# A nanobody against a Bacteroidota HPt domain-containing protein

The nanobody covers a largely helical surface on an HPt domain-containing protein from Bacteroidota, where exposed hydrophobic side chains lie among polar and charged ones. All structures and binding changes described here are a computational model's predictions, not experimental observations.

Target sequence: MVDRNNFRETYQIFDQDVIIEIINIYIDEYPEKLEKLARNIQERDLKSLRFNVHNLKGVLSNFSAPEAFEMIRNFEKMVVDLLEGNIQDLDETVFENQLSEIKTAVIKVGEELKTIKQEMEKGEFNFHPNG

Starting nanobody: QVQLQESGGGLVQAGGSLRLSCAASGHTSDLGAAGWFRQAPGKEREFVGAIILRFGAASYADSVKDRFTISRDNAKNTVYLEMNNLKPEDTAVYYCAALRPVYTSSGGTKFKTYWGQGTQVTVSS

Computed backbone of the complex, before any changes:
């Protein structure tokens, strides 16, 4: 899920403790963000659903996770299409299946970030450029 | 795509303070980070500090820690550098930089850097 080379290049100018901080924020906050999406689908609150999926997409853009980002972007497009009348009805089963895939991806990104954090704490994830 | 405008530079006596601003315009919604660099006459450009825009978390060069603070106002697309206890060694042109993630055709993420034109800071003794 996480592209480790791009993550390293992105954050090479930042102190290690700053990167650990944003990892901790992601891990602490993603369960509630996922619960909001599930609730928005159940309540058919499409405006809140769009807002909350857009927010999750913005969070993931910081972690070099292109597959997870694409899943969320495609889900957001489907929500926008429903709000704009390009799709006439919410198929709750489709939305819940895609949310289940997004949940799996978000959790896996979190697990990979925990591994990177542990490597940084052991000095095994080098942020210094070889050039 | 993104234009950066620095302001707030000028002449200040040693021990004084200045606040620099960097306003971003154009396609700003997906900027990931922003920061400050400086270049003194006859020297290479050096890192001063940077902030991760979504999280507000900042890193600084050792030479400016405890004296300089970076903050942001995401609603205004503006990043600030508050400089305190200025020293003659801080005299330089200060450049704002912004970083945008760019997804490659292979699905990877890369940053593109955008630069401002700079603002002069002169610290007299």
């Amino acid at each position: 899920m996480v592209d480790r080379n791009n993550f390293r290049e992105t954050y090479q100018i930042f102190d290690q403790d700053v990167i650990i901080e944003i990892i901790n924020i992601y891990i602490d906050e993603y369960p509630e963000k996922l619960e909001k999406l599930a609730r928005n689908i159940q309540e058919r609150d499409l405006k809140s659903l769009r807002f909350n999926v857009h927010n999750l997409k913005g969070v993931l853009s910081n972690f070099s996770a292109p597959e997870a980002f694409e899943m969320i972007r495609n889900f957001e497009k489907m929500v926008v299409d429903l709000l704009e009348g390009n799709i006439q009805d919410l198929d709750e089963t489709v939305f819940e299946n895609q949310l289940s895939e997004i949940k799996t991806a978000v959790i896996k990104v979190g697990e990979e970030l925990k591994t990177i954090k542990q490597e940084m704490e052991k000095g095994e994830f080098n942020f210094h450029p070889n050039g | 795509q993104v234009q950066l405008q620095e302001s707030g530079g000028g002449l200040v006596q040693a021990g004084g303070s200045l606040r620099l601003s960097c306003a971003a315009s154009g396609h700003t919604s997906d900027l990931g980070a922003a920061g400050w660099f400086r270049q003194a006459p006859g020297k290479e450009r050096e890192f001063v500090g940077a902030i991760i825009l979504r999280f507000g978390a900042a890193s600084y060069a050792d030479s400016v820690k405890d004296r300089f603070t970076i903050s942001r106002d995401n609603a205004k697309n503006t990043v600030y550098l508050e400089m305190n206890n200025l020293k003659p060694e801080d005299t330089a042109v200060y450049y704002c930089a912004a970083l945008r993630p760019v997804y490659t055709s292979s699905g990877g993420t890369k940053f593109k850097t955008y630069w401002g034109q700079g603002t002069q800071v002169t610290v007299s003794s």

Numbering runs sequentially along each chain rather than following an antibody scheme. Initially, the binder's CDR2 covers target Phe14 and Ile22 and reaches Asn55, while CDR3 lies across target Asn6, Thr10, Pro66 and Phe69. Each round makes substitutions in the working design, the best binder so far, and is judged against it.

1. S59M, in CDR2, is strongly disfavored by the calculation. The serine lies against target Phe14 and Asp15 and hydrogen-bonds to the Asp15 backbone. Methionine yields no reliable binding pose, plausibly because it replaces a hydroxyl with a longer, nonpolar chain. The serine stays.

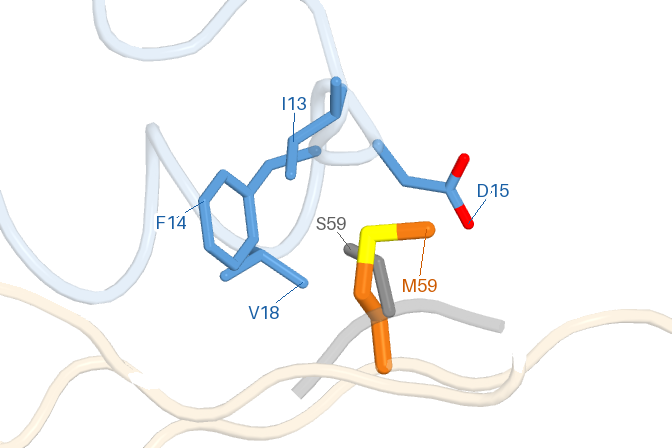
S59M beside target Ile13, Phe14, Asp15 and Val18, with the old side chain gray, the new one orange and target residues blue. The close-ups each come from a single predicted structure, whose polar contacts are dashed; the description keeps to bonds found in a majority of the models.

2. The calculation strongly favors F111L, in CDR3, which enters the working design. Phenylalanine touches target Thr10, whereas leucine also reaches Glu9. Binder Ala50 gains contact with target Ile13, although binder Thr109 loses its backbone hydrogen bond to Asn6. A smaller aliphatic group may settle against this helix more easily than a flat ring.

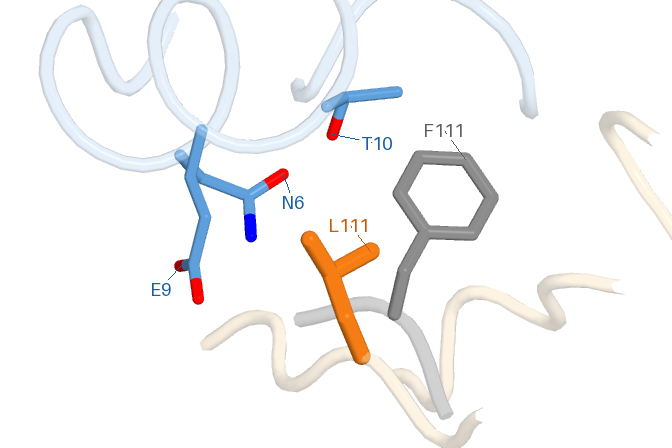
F111L with target Asn6, Glu9 and Thr10.

3. G32K, in CDR1, is disfavored and dropped. Glycine only grazes target Asn62, while lysine packs against Ser61 and hydrogen-bonds to it. However, binder Tyr103 loses its hydrogen bond to the Ser61 backbone and its contact with target Pro66, so the lysine seems to gain at the tyrosine's expense.

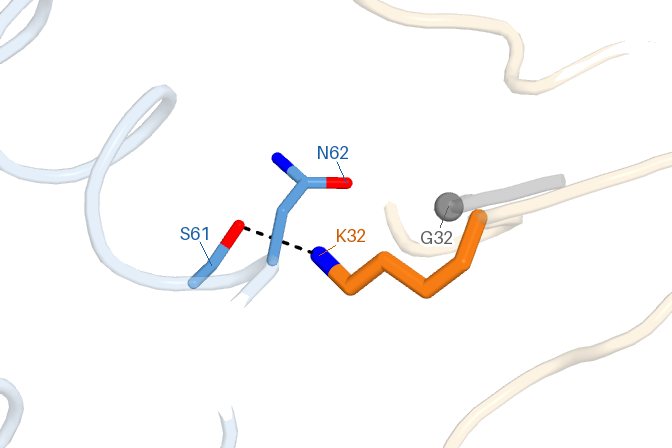
G32K with target Ser61 and Asn62.

4. I52Y+Y103K fares much worse in the calculation, and no dependable pose emerges. In CDR2, Ile52 had rested on target Tyr11, Phe14 and Ile22; in CDR3, Tyr103 had covered Pro66 and Phe69 and bonded to the Ser61 backbone. Either loss could be responsible, and neither substitution is kept.

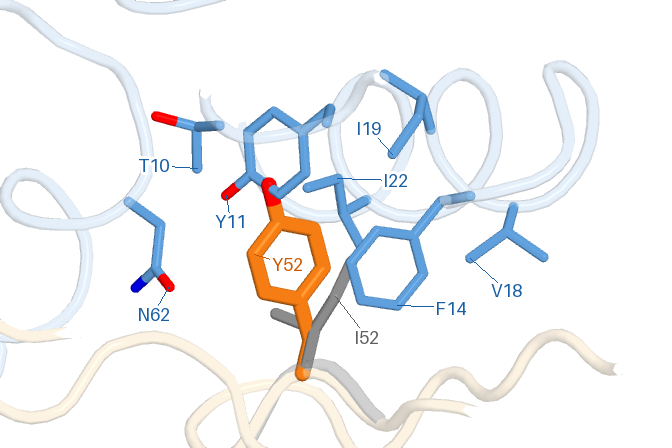
I52Y, with the variant laid onto the earlier pose, among target residues including Tyr11, Phe14 and Ile22.

5. With L99S, in CDR3, the calculation is essentially indifferent. Leucine only brushes target Thr10 and serine makes no consistent contact, so there is apparently little to lose here. The working design keeps leucine.

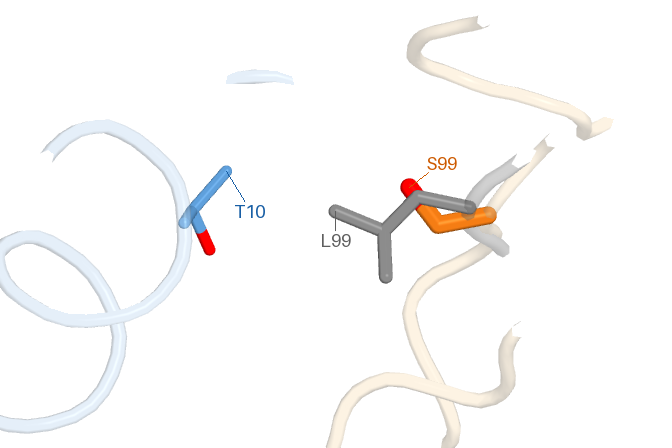
L99S near target Thr10.

6. A50I, in CDR2, is heavily disfavored. Alanine's methyl group sits against target Ile13 and Phe14, and with isoleucine the model cannot place the binder confidently. Although the surface is hydrophobic, it probably leaves no room for more bulk, and alanine remains.

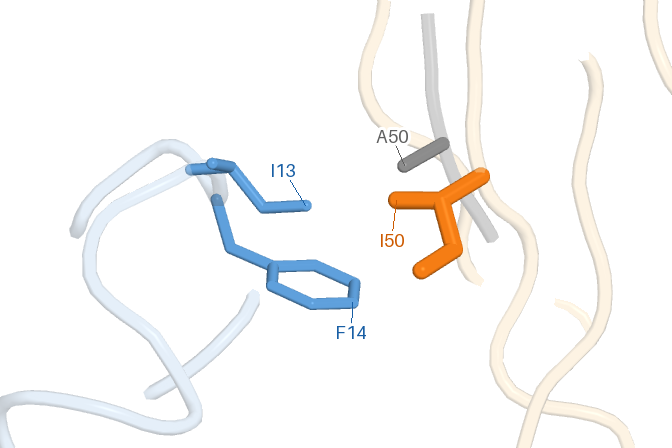
A50I against target Ile13 and Phe14.

7. The calculation also strongly disfavors A50K+R54H+F55I, all in CDR2, and the set is discarded. The binder adopts a different pose, with Lys50 against target Phe14 and Ile22. His54 still touches target Asn55, Gly58 and Val59 but lacks arginine's hydrogen bond to Asn55. Ile55 makes only glancing contacts, where phenylalanine had packed against target Ile22, Ile25, Asn62 and Phe63. The blame cannot be apportioned.

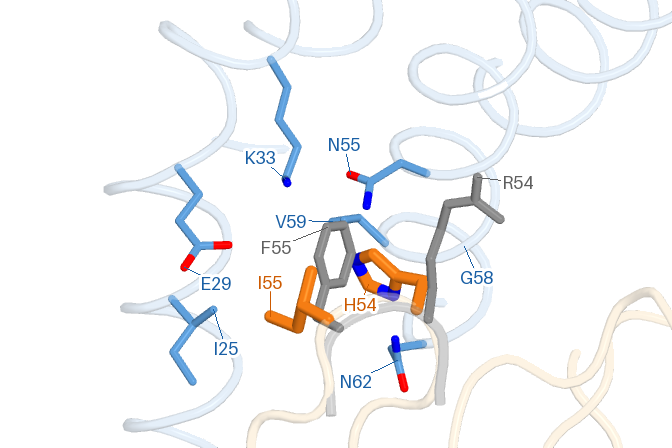
R54H and F55I, with the old binder laid onto the new pose, near target residues including Ile25, Asn55, Gly58 and Val59.

8. S106G+T109V, in CDR3, is favored and carried forward. Neither serine nor glycine at 106 holds a steady contact. Threonine at 109 touches target Asn6, while valine also packs against Asp3, Ser64 and Pro66 and restores the backbone hydrogen bond to Asn6. Binder Tyr103 adds hydrogen bonds to the target's Ser64 backbone and, through its own backbone, to Arg73. Valine's extra methyl and glycine's flexibility may both help seat the loop.

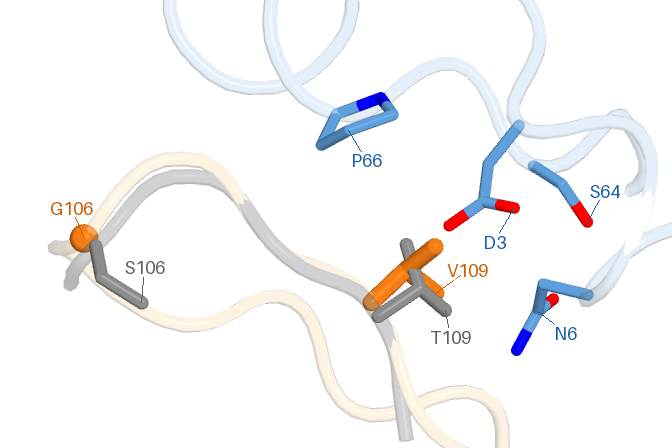
T109V and S106G, with target Asp3, Asn6, Ser64 and Pro66.

9. T104S, in CDR3, is favored by the calculation and joins the working design. Threonine only skims target Arg73, and serine skims Glu70 and Arg73. The clearer change is nearby, where the backbone of binder Gly106 gains a hydrogen bond to Glu70. Removing the branch may let the loop lie closer.

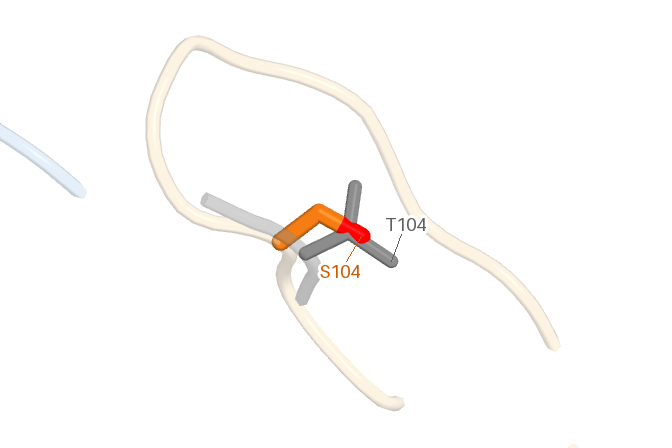
T104S, with no target residue close enough to be drawn.

10. R54N+S105R+L111F is strongly disfavored and set aside. Asn54 keeps the hydrogen bond to the target's Gly58 backbone but loses arginine's bond to Asn55 and its packing on Gly58 and Val59. Arg105 finds no stable partner, where serine had grazed target Glu70 and Arg73. Phe111 retains only target Thr10, giving up Asn6 and Glu9. Since round 2 favored leucine, this reversal probably contributes.

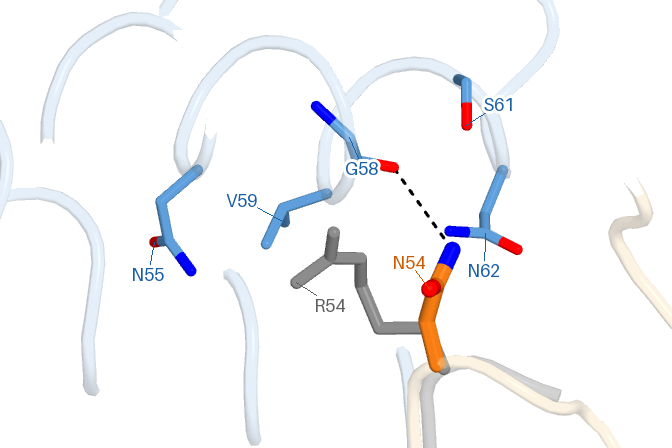
R54N near target Asn55, Gly58, Val59, Ser61 and Asn62.

11. For I51M+S105T+G107Y the calculation is again sharply unfavorable, giving no trustworthy pose. Binder Ile51 and Ser105 had only marginal contacts, but the Gly107 backbone had hydrogen-bonded to target Glu70. A tyrosine could disrupt that stretch of CDR3, though it is not tested alone. None is retained.

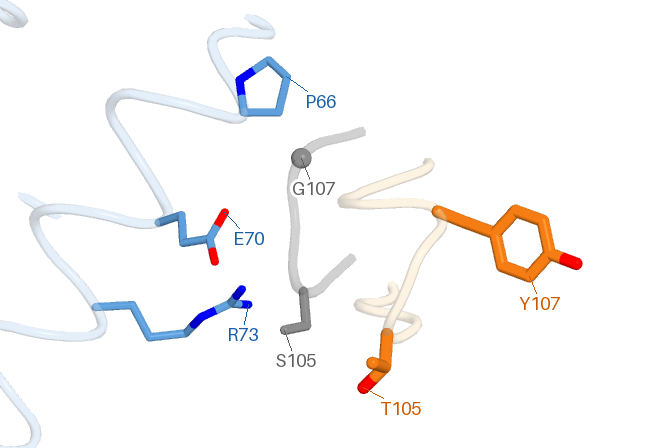
G107Y and S105T, with the variant laid onto the earlier pose, near target Pro66, Glu70 and Arg73.

12. I52M is strongly disfavored and is not adopted. Isoleucine fits against target Tyr11, Phe14 and Ile22, whereas methionine leaves the pose unresolved. Both are hydrophobic and similar in volume, which suggests that the compact, branched shape matters.

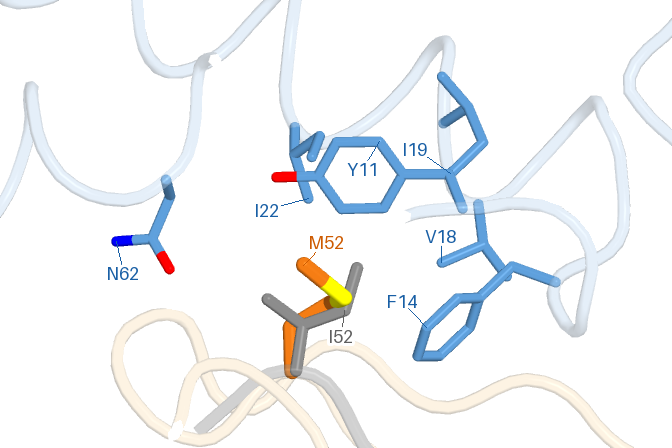
I52M among target Tyr11, Phe14, Val18, Ile19, Ile22 and Asn62.

13. The calculation heavily disfavors Y103A+G106N+G107M, so the working design stands. None of the new CDR3 residues holds a steady contact. Gone are the tyrosine's packing on target Ser61, Pro66 and Phe69, its hydrogen bonds, and the glycines' backbone bonds to Glu70. These losses come together and cannot be ranked.

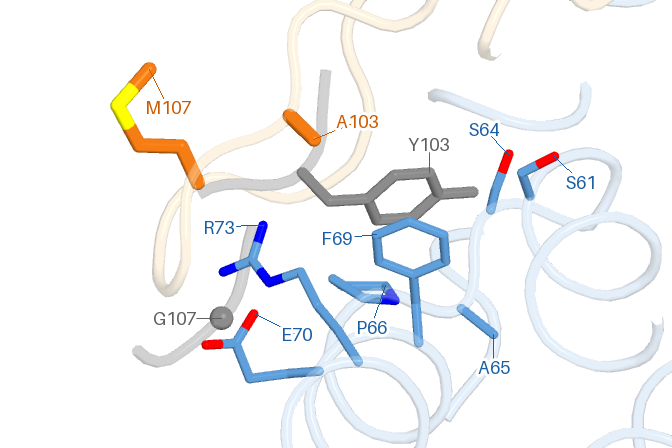
Y103A and G107M near target residues including Ser61, Pro66, Phe69 and Glu70.

14. I52W+F55L is disfavored and left behind. Tryptophan keeps isoleucine's partners and adds target Val18; leucine keeps target Ile22 and Ile25 and adds Val59, but loses Asn62 and Phe63. The pose shifts, and framework Phe37 meets target Ile13 and Phe14 while binder Ala33, Phe47 and Ala50 each give up a contact there. A large ring can thus be accommodated at 52, but perhaps only by displacing the binder.

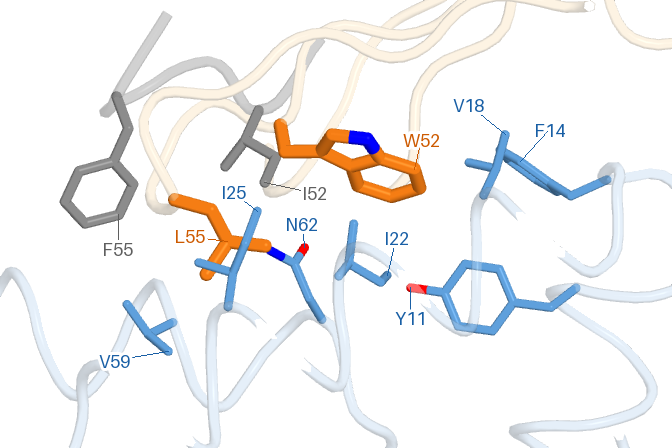
I52W and F55L, with the old binder laid onto the new pose, near target residues including Tyr11, Phe14, Ile22 and Ile25.

15. F55W+Y103K+L111A is disfavored by a wide margin and is not kept. Tryptophan preserves phenylalanine's partners, but Lys103 holds none of tyrosine's, and Ala111 only brushes target Asn6 and Thr10. The pose shifts, and hydrogen bonds to target Gly58 and Glu70 disappear. The contacts point to the CDR3 substitutions without clearing the tryptophan.

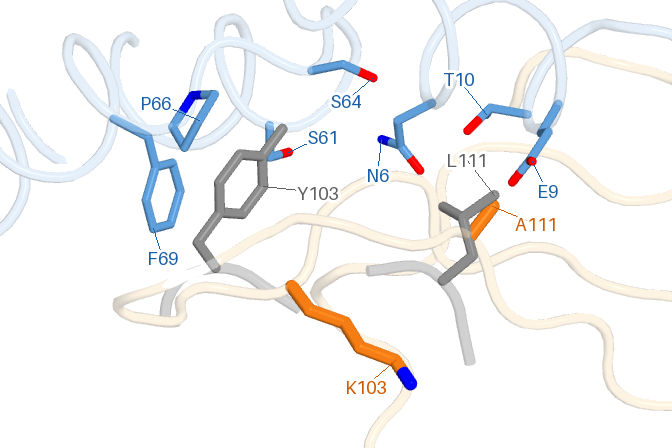
Y103K and L111A near target residues including Asn6, Glu9, Thr10, Pro66 and Phe69.

16. I52V+G108A makes no appreciable difference to the calculation, and the working design is unchanged. Valine gives up target Ile22 but holds Tyr11 and Phe14, consistent with a preference for isoleucine's type of branching. Alanine at 108, like glycine, just touches target Pro66.

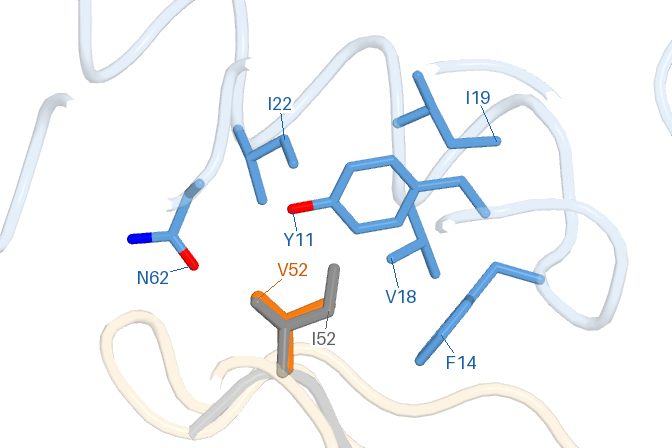
I52V among target Tyr11, Phe14, Val18, Ile19, Ile22 and Asn62.

17. G108Y, in CDR3, is strongly disfavored, so glycine stays. Tyrosine makes no more of target Pro66 than glycine does, while binder Val109 loses its contact with target Asp3 and its backbone bond to Asn6. Since alanine was tolerated, the ring's bulk probably disturbs the loop.

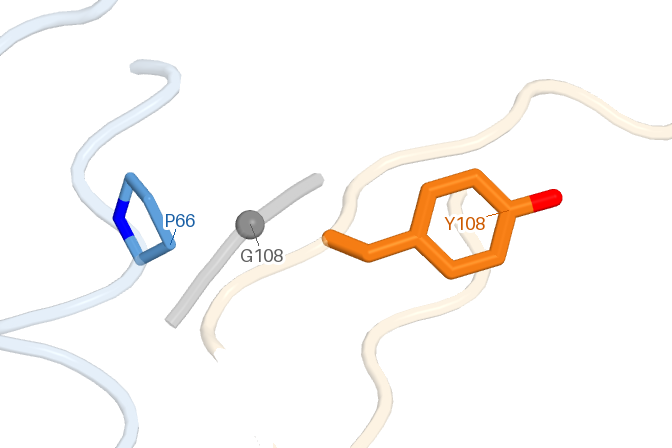
G108Y beside target Pro66.

18. The calculation favors G32V+A57L+L99H, which becomes the working design. Val32 packs against target Asn62, which glycine only grazed, and unlike lysine it leaves binder Tyr103's contacts intact. Leu57, in CDR2, turns alanine's faint contacts into packing against target Glu21. His99 rests on target Thr10, as leucine by now does. Binder Val109 loses its bond to target Asn6, and Leu111 its packing there. Added packing may outweigh these losses, but no single substitution can take the credit.

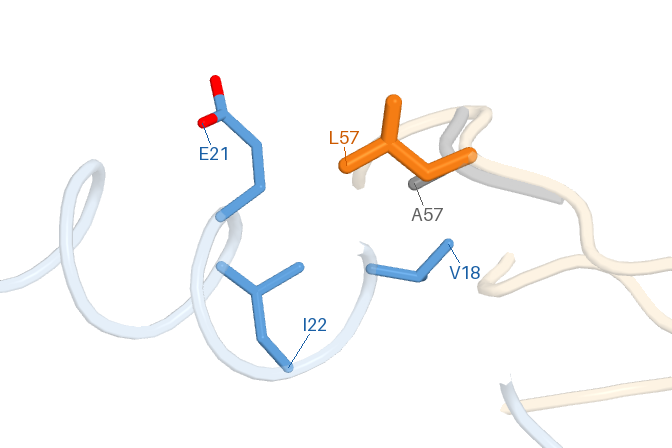
A57L near target Val18, Glu21 and Ile22.

The best design overall carries G32V+A57L+L99H+T104S+S106G+T109V+F111L. The calculation strongly favors it over the starting nanobody and predicts its interface with confidence.

Final nanobody: QVQLQESGGGLVQAGGSLRLSCAASGHTSDLVAAGWFRQAPGKEREFVGAIILRFGLASYADSVKDRFTISRDNAKNTVYLEMNNLKPEDTAVYYCAAHRPVYSSGGGVKLKTYWGQGTQVTVSS

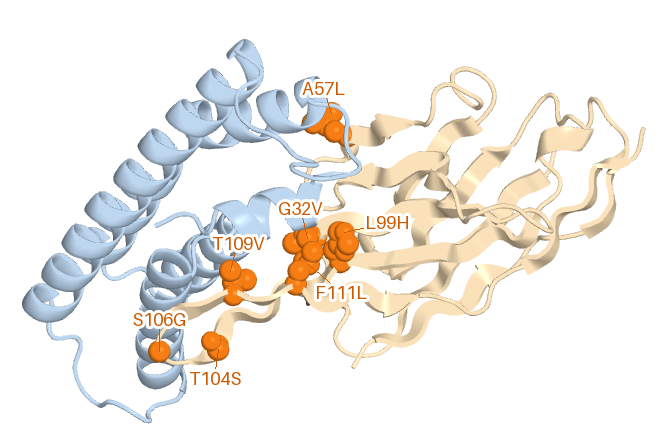
The whole final complex, with the target pale blue, the binder pale orange and side chains that differ from the start as orange spheres.

For this target, the predictions favor a close CDR2 fit on the hydrophobic patch: small Ala50 and Ser59 beside target Phe14, and isoleucine or valine at 52. The best design also retains Phe55 against target Ile22, Ile25 and Phe63, and Arg54 reaching target Asn55 and Gly58, although these were only changed in combination.

In CDR3, the predictions favor leucine at 111 against target Glu9 and Thr10, and serine at 104. The favored loop has Tyr103 over target Pro66 and Phe69, Val109 near target Asn6, and glycines at 106 and 107 whose backbones bond to target Glu70. At the edges, binder Val32 and Leu57 supply modest aliphatic packing, while position 99 appears permissive.

The predictions argue against added bulk at binder positions 50 and 59, a long or aromatic side chain at 52, a large ring at 108, lysine at 32, and removing Tyr103.